# Side-chain choices in a minibinder for a Pseudomonas CdiI domain protein

The target is a CdiI immunity protein domain-containing protein from Pseudomonas.

Target sequence: MTKSSDMVVLRSLLFVFDIENTIDEAREEVIVSKDINADSELVELFDSLLKSDFLIFQSHEREWFIERISFYLGEGANFDEIFSRITTYFDDDVKDQRHFMRVLLSCLKRYQSEGAENS

Starting minibinder sequence: RSAARLAQEAESAEVFLARLERFLEEFKGVGGLSPRAIESPASQFRIMVDKFKEQHKDEEDRAAASGLLEEVERVARERQ

Structure prediction before any mutation:
Amino acid sequence: MTKSSDMVVLRSLLFVFDIENTIDEAREEVIVSKDINADSELVELFDSLLKSDFLIFQSHEREWFIERISFYLGEGANFDEIFSRITTYFDDDVKDQRHFMRVLLSCLKRYQSEGAENS
Amino acid sequence: RSAARLAQEAESAEVFLARLERFLEEFKGVGGLSPRAIESPASQFRIMVDKFKEQHKDEEDRAAASGLLEEVERVARERQ
Repeated sequence: MTKSSDMVVLRSLLFVFDIENTIDEAREEVIVSKDINADSELVELFDSLLKSDFLIFQSHEREWFIERISFYLGEGANFDEIFSRITTYFDDDVKDQRHFMRVLLSCLKRYQSEGAENS
Repeated sequence: RSAARLAQEAESAEVFLARLERFLEEFKGVGGLSPRAIESPASQFRIMVDKFKEQHKDEEDRAAASGLLEEVERVARERQ
């Protein structure tokens, strides 16, 4: 219904990077090793750690994530409600939150188009 | 080693509970989504509460966190 409600659901996609998600120490080491402000390294992180979680969703759910991120980017919205509500294993601060979300959106669109049901 | 992990471990119970309370308030507005899309943030919240209880042993603080989790779970059921 509201931006805040959308953001809590969108933010859950990034929980794989959250320091409160401590299930896998190998994952922590991968995250710390990447420069999340370098597009190719950020894409590697999404591909290796986020893609599988995203593909568990049904197609219309994946479309919801894509549509909502695209909508907020198109509106010129900031993403403070995501980035101020998580603390990640990232070694650096996210320099440009909107750019981070654009890279994420690009990856999600690719994952959706690759079309694996029941990955 | 992650400096963020060490900083999170130093976070006071009051600050952590405030983050959980804010999450609950944001989550109360969620509706009209499929069960899995609602379950994603609800599962995140449970993990956060488990982490809180791992780090903070005060019975009042732990009870507060459990109460917040019960509320998130109630809201998730209502939205499904």

All structures and changes in binding described here are computed predictions, not experimental observations.

## 1. P to H at position 41

P41, in the binder's third helix, rests against target V9 and S12. Is P to H at position 41 worth making?

Not for binding; essentially no change is expected. Histidine touches the same two residues. Nearby, binder S40 loses its hydrogen bond to target S12, while binder Q44 gains one to that residue's backbone, so the rearrangements may cancel out. The starting design remains the current lead.

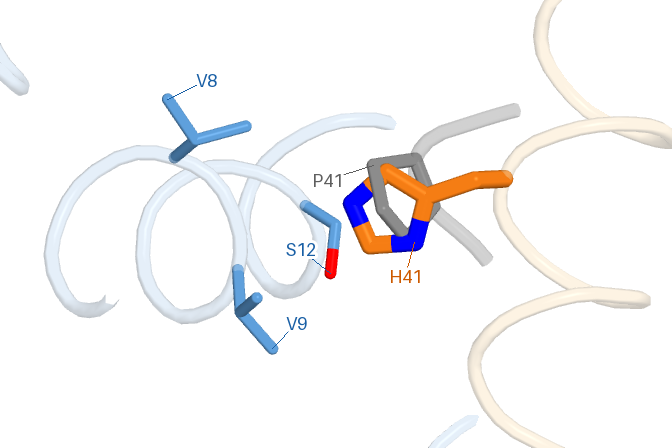
P to H at position 41 beside target V8, V9 and S12, with the old side chain in gray, the new one in orange and target residues in blue. Dashes in these pictures mark polar contacts in a single prediction; the description keeps to bonds found in a majority of the models.

## 2. F to M at position 23

F23, in the binder's second helix, lies against target V8. If F to M at position 23 were made, would binding suffer?

Yes, predicted binding suffers badly, and F23 stays. The mutant cannot be placed reliably on the target. Methionine is also hydrophobic, but its flexible chain may cover V8 less well than a broad, rigid ring.

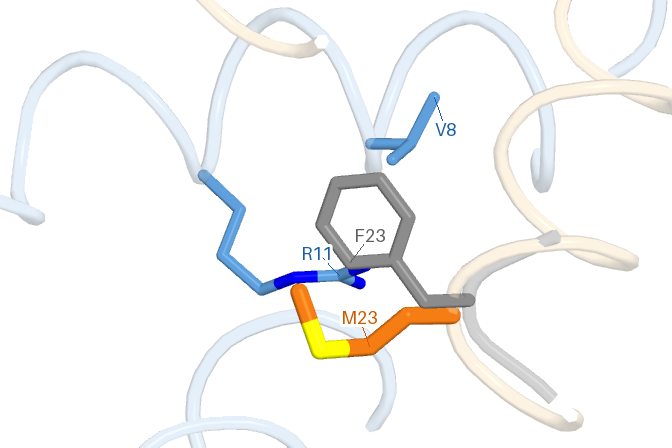
F to M at position 23, overlaid on the earlier pose, with target V8 and R11.

## 3. E to D at position 26

E26, in the binder's second helix, touches target V8 and forms salt bridges with target R11 and R85. Does E to D at position 26 cost anything in binding?

Yes, a loss is predicted, and the mutation is dropped. The bound arrangement becomes uncertain. Aspartate keeps the charge but is one carbon shorter, so it may struggle to reach both arginines.

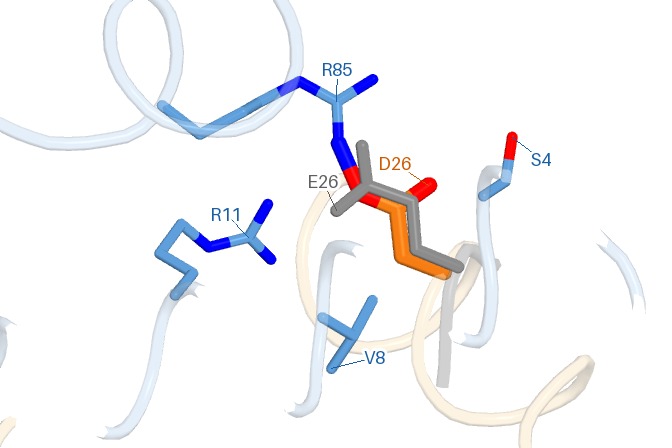
E to D at position 26, with target S4, V8, R11 and R85.

## 4. A to W at position 37

A37, in the binder's third helix, only grazes target V9, F57 and E61. Should A to W at position 37 be considered a gain-of-binding mutation?

No, it is predicted to lose a great deal of binding, so the current lead keeps alanine. No dependable complex emerges. Tryptophan's rigid double ring is probably too bulky for the space among these target residues.

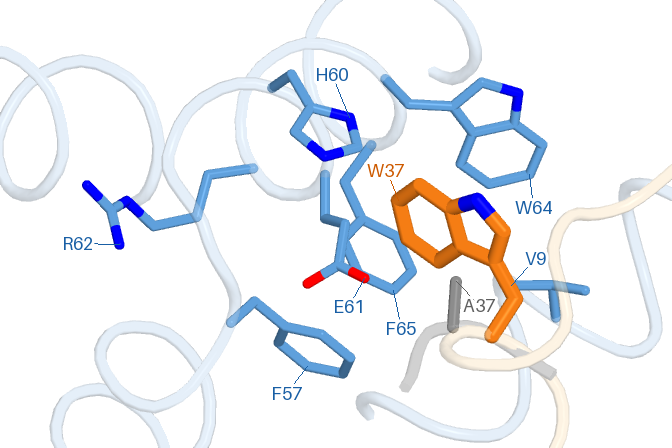
A to W at position 37, with target residues including V9, F57, E61, W64 and F65.

## 5. E to Q at position 26

Binder E26 pairs its negative charge with target R11 and R85. What does E to Q at position 26 do to affinity?

It lowers predicted affinity sharply, and glutamate is retained. The mutant has no well-defined position on the target. Glutamine has nearly the same size as glutamate but no charge, which suggests that reaching the arginines is of little use without the salt bridges.

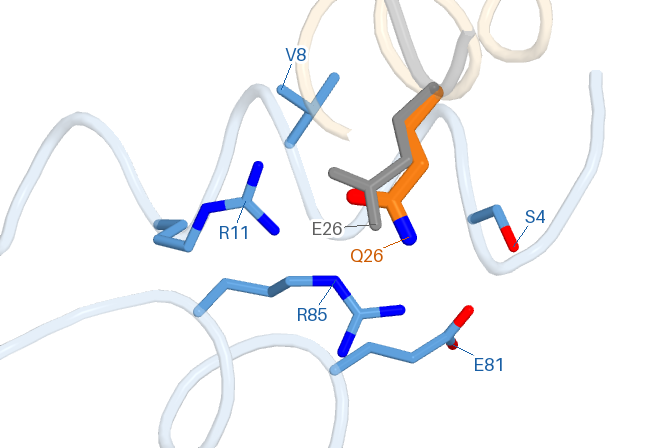
E to Q at position 26, overlaid on the earlier pose, with target V8, R11, E81 and R85.

## 6. R to N at position 19

R19, in the binder's second helix, makes a salt bridge with E20 in a target loop. What would you expect from R to N at position 19?

Expect much weaker binding; the mutant is set aside. Its contacts are too uncertain to read. Short, neutral asparagine cannot form the bridge, and the likely cost is that target E20 loses its only salt-bridge partner in this design.

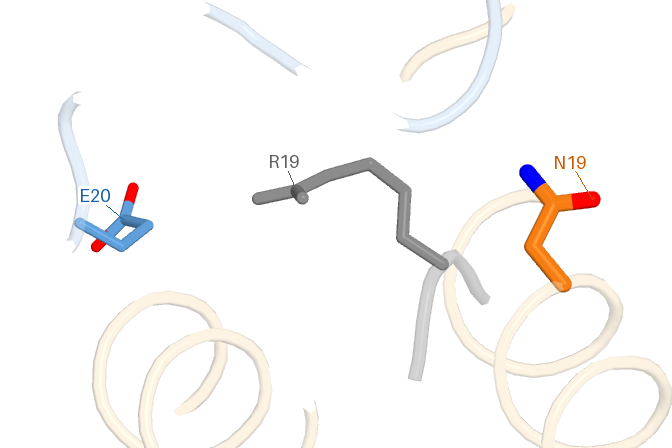
R to N at position 19, with target E20.

## 7. P to T at position 41

The ring of binder P41 sits against target V9 and S12. Is P to T at position 41 worthwhile?

Probably not; binding is predicted to fall steeply, and proline stays. The mutant finds no convincing fit. Since histidine is tolerated here, proline itself is not required. Threonine's branch close to the backbone may suit this spot poorly, though there are no contacts to confirm it.

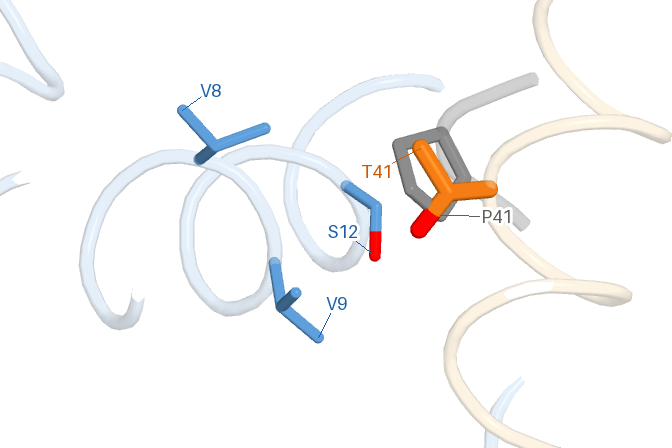
P to T at position 41, with target V8, V9 and S12.

## 8. R to E at position 5

R5, in the binder's first helix, forms a salt bridge with target E28 and leans on target Y89. Would binding suffer under R to E at position 5?

Yes, modelled binding weakens, and the current lead is unchanged. Where the mutant sits is unclear. Reversing the charge presumably turns attraction to E28 into repulsion.

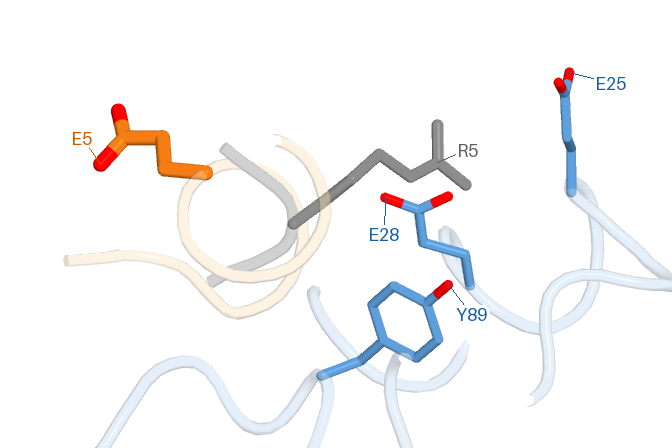
R to E at position 5, overlaid on the earlier pose, with target E25, E28 and Y89.

## 9. L to V at position 33

L33, in the loop between the binder's second and third helices, contacts target V9 and W64. Does L to V at position 33 cost any binding?

No cost is predicted; binding holds about level. Valine keeps the contact with W64 and trades V9 for target M1, while binder V30 picks up target V8. The loop seems able to accommodate a smaller hydrophobic residue. With no advantage to the swap, the current lead keeps leucine.

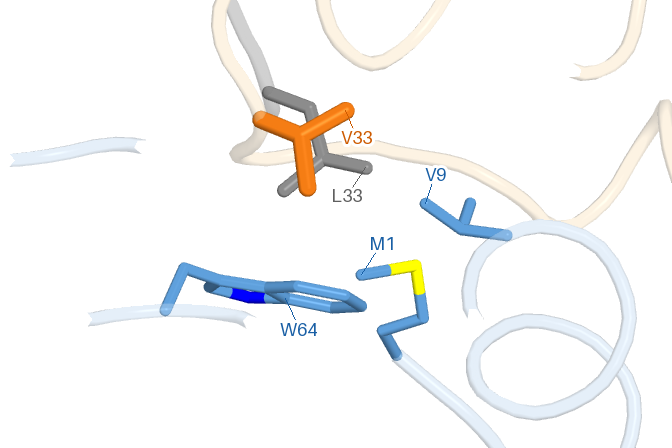
L to V at position 33, with target M1, V9 and W64.

## 10. K to Q at position 51

K51, in the binder's third helix, lies alongside target E20. Does K to Q at position 51 count as a gain-of-binding mutation?

No, predicted binding declines, so lysine remains. The mutant gives no trustworthy bound structure. Although K51 makes no salt bridge in the current lead, its positive charge probably helps near the acidic E20, and glutamine gives that up.

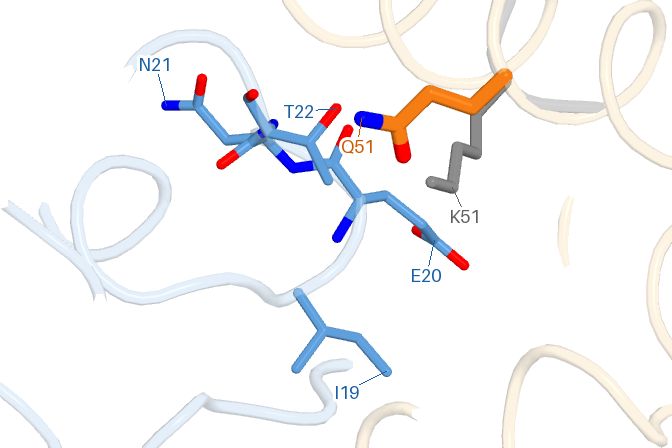
K to Q at position 51, overlaid on the earlier pose, with target I19, E20, N21 and T22.

## 11. G to Q at position 29

G29, at the end of the binder's second helix, hydrogen-bonds through its backbone to target S5. How does G to Q at position 29 affect affinity?

It lowers computed affinity and is not carried forward. The binder's placement becomes doubtful. Glycine allows close approach and unusual backbone angles, so a side chain here may crowd S5 or strain the turn out of the helix.

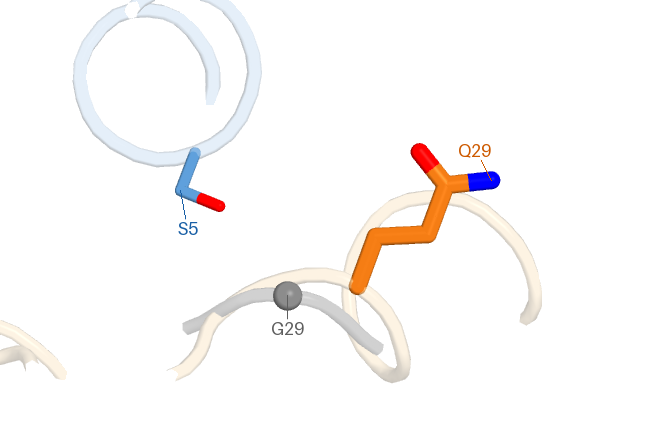
G to Q at position 29, with target S5.

## 12. Q to R at position 8

Q8, in the binder's first helix, touches target I19 and E20. What would you expect if Q to R at position 8 were applied?

Expect stronger binding, probably. This mutant becomes the current lead. Arginine keeps the contact with I19, forms a salt bridge with E20 and adds a hydrogen bond to target T87. The gain likely comes from a long side chain that can lie along a hydrophobic residue while its charged tip reaches polar partners.

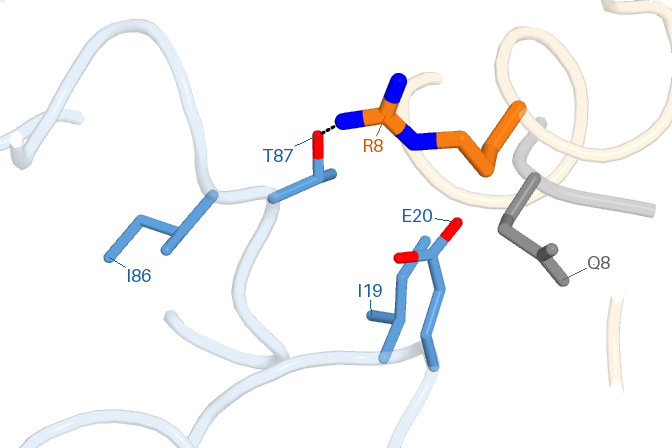
Q to R at position 8, with target I19, E20, I86 and T87.

## 13. R to E at position 5

With R8 now in the binder, R5 still bridges to target E28. Is R to E at position 5 worth making in this setting?

Probably not; a large fall in binding is predicted, and R5 is kept. Glutamate makes no lasting contact with the target, and binder R8 also loses its hold on target I19, E20 and T87. Repulsion from E28 may push this stretch of the first helix away, spreading the damage beyond the mutated residue.

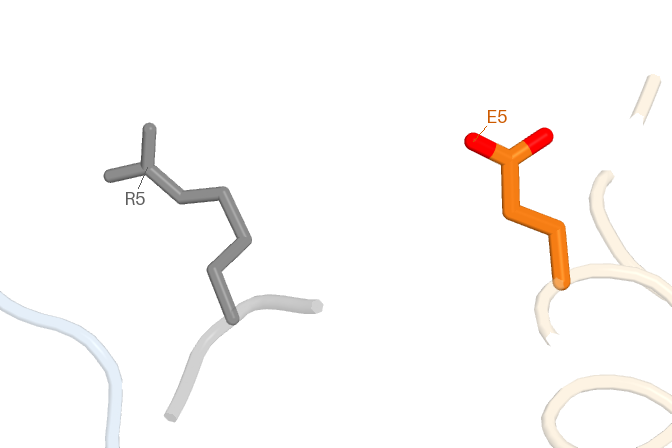
R to E at position 5, with the old binder overlaid on the new pose.

## 14. A to K at position 37

Binder A37 makes only glancing contact with target V9, F57 and E61. If A to K at position 37 were made, would binding suffer?

Yes, it is predicted to suffer severely, and the mutation is discarded. Lysine reaches target V9 and W64 but forms no salt bridge with E61. Elsewhere, binder F23 leaves target V8, and binder E26 loses a backbone hydrogen bond to target S5. An unpaired charge among hydrophobic residues probably costs more than the added contacts return.

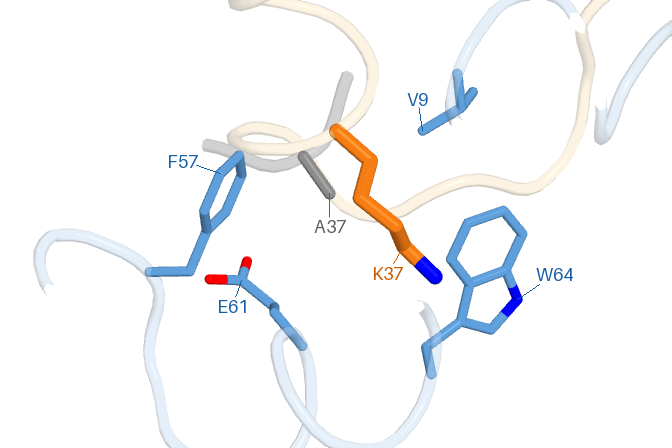
A to K at position 37, with target V9, F57, E61 and W64.

## 15. F to R at position 16

In the current lead, F16 of the second helix just brushes target E20. Does F to R at position 16 cost anything in binding?

No, it gains predicted binding and joins R8 in the current lead. R16 forms a salt bridge with E20, while binder R19 loses its own. Among other shifts, binder R5 gains contact with target I19, and binder Q44 replaces S40 in hydrogen-bonding to target S12. A positive charge plausibly suits E20 better than an aromatic ring does, although an exchange of bridges does not fully explain the gain.

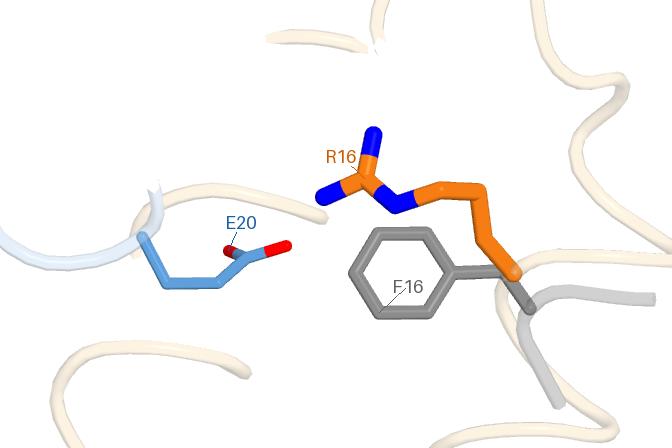
F to R at position 16, with target E20.

## 16. Q to R at position 44

Q44, in the binder's third helix, nestles against target S12 and F15 and hydrogen-bonds to the S12 backbone. Should Q to R at position 44 be considered a gain-of-binding mutation?

No, a heavy loss is predicted, and glutamine stays. The mutant settles into no reliable arrangement. Arginine can donate hydrogen bonds too, but it may be too long for this one, and it brings a positive charge near target R11.

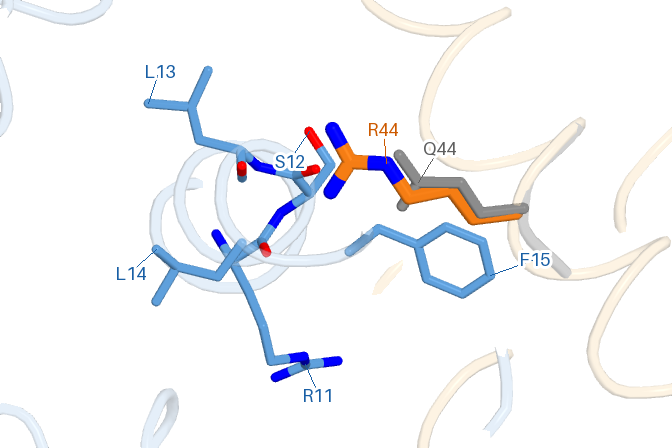
Q to R at position 44, overlaid on the earlier pose, with target R11 through F15.

## 17. E to A at position 26

Binder E26 bridges target R11 and R85, touches V8 and makes a backbone hydrogen bond to S5. What does E to A at position 26 do to affinity?

It greatly reduces modelled affinity, so E26 is kept. No clear complex is available to inspect. Alanine has neither charge nor reach, and together with the aspartate and glutamine mutants it suggests that this site needs both.

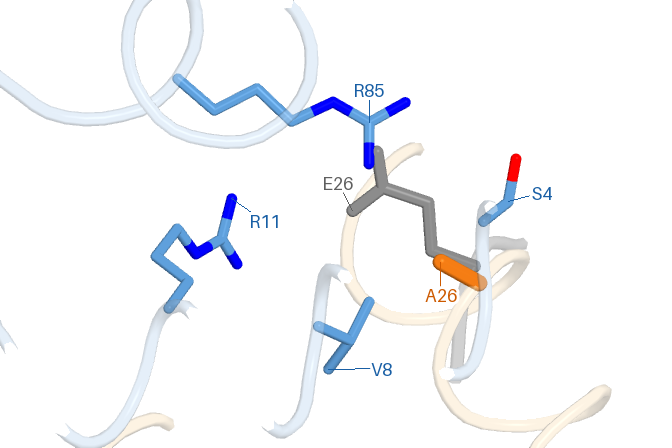
E to A at position 26, with target S4, V8, R11 and R85.

## 18. Q to F at position 44

Binder Q44 touches target F15 and S12, with a hydrogen bond to the latter's backbone. What would you expect from Q to F at position 44?

Expect far weaker binding; the current lead stands. Phenylalanine contacts target F15 and D18 but leaves S12. Binder R5 loses its contact with target I19, and binder K51 its hydrogen bond to the I19 backbone. Aromatic contact apparently cannot make up for the fit and hydrogen bonding of the smaller amide.

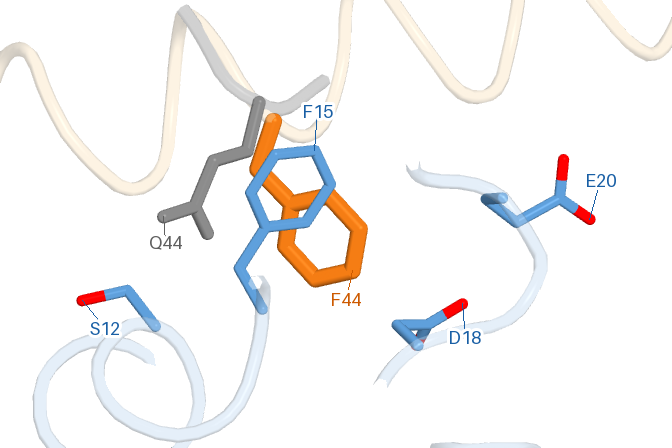
Q to F at position 44, with target S12, F15, D18 and E20.

## 19. A to L at position 37

The methyl group of binder A37 scarcely reaches target V9, F57 and E61. Is A to L at position 37 worth making?

Probably, yes. A large gain in binding is predicted, and this mutant becomes the current lead. Leucine fits against target V9, F57, E61, W64 and F65. Binder S40 regains its hydrogen bond to target S12, and binder P41 returns to target V9 as L33 leaves it. Leucine seems to fill a mostly hydrophobic pocket without the bulk of tryptophan or the charge of lysine.

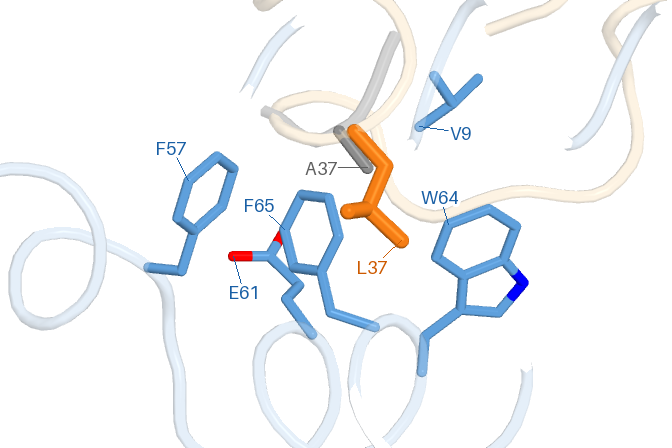
A to L at position 37, with target V9, F57, E61, W64 and F65.

## What this target wants from a binder

The best design of the series carries Q to R at position 8, F to R at position 16 and A to L at position 37. It is predicted to bind far better than the starting design, with a confidently modelled interface.

Final sequence: RSAARLAREAESAEVRLARLERFLEEFKGVGGLSPRLIESPASQFRIMVDKFKEQHKDEEDRAAASGLLEEVERVARERQ

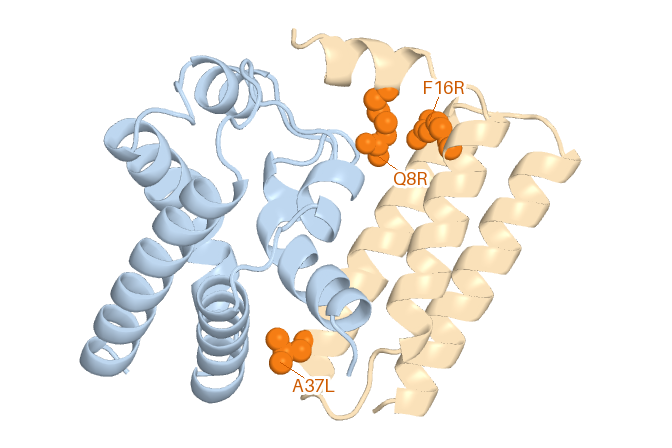
The whole final complex, with the target in pale blue, the binder in pale orange and the side chains that differ from the start as orange spheres.

The predictions favor well-fitted hydrophobic side chains against the target's nonpolar surfaces. Binder position 37 does best with leucine among target V9, F57, W64 and F65, and position 23 prefers phenylalanine to methionine against target V8. There is some freedom at position 33, which accepts valine, and at position 41, which accepts histidine but not threonine.

They also favor matching charge locally. The target's acidic E20 and E28 call for positive binder residues: arginine at positions 5, 8 and 16, and lysine at 51. Binder R19 matters in the starting design, although its salt bridge disappears once R16 is present. The target's basic R11 and R85 call for the full length and charge of glutamate at position 26. Where the binder approaches target S5 and S12, the preferred residues are glycine at 29 and glutamine at 44.

By the same predictions, the changes to avoid are a negative charge at binder position 5, a shortened or neutral side chain at 26, a bulky replacement at 44, and a charged or oversized residue at 37.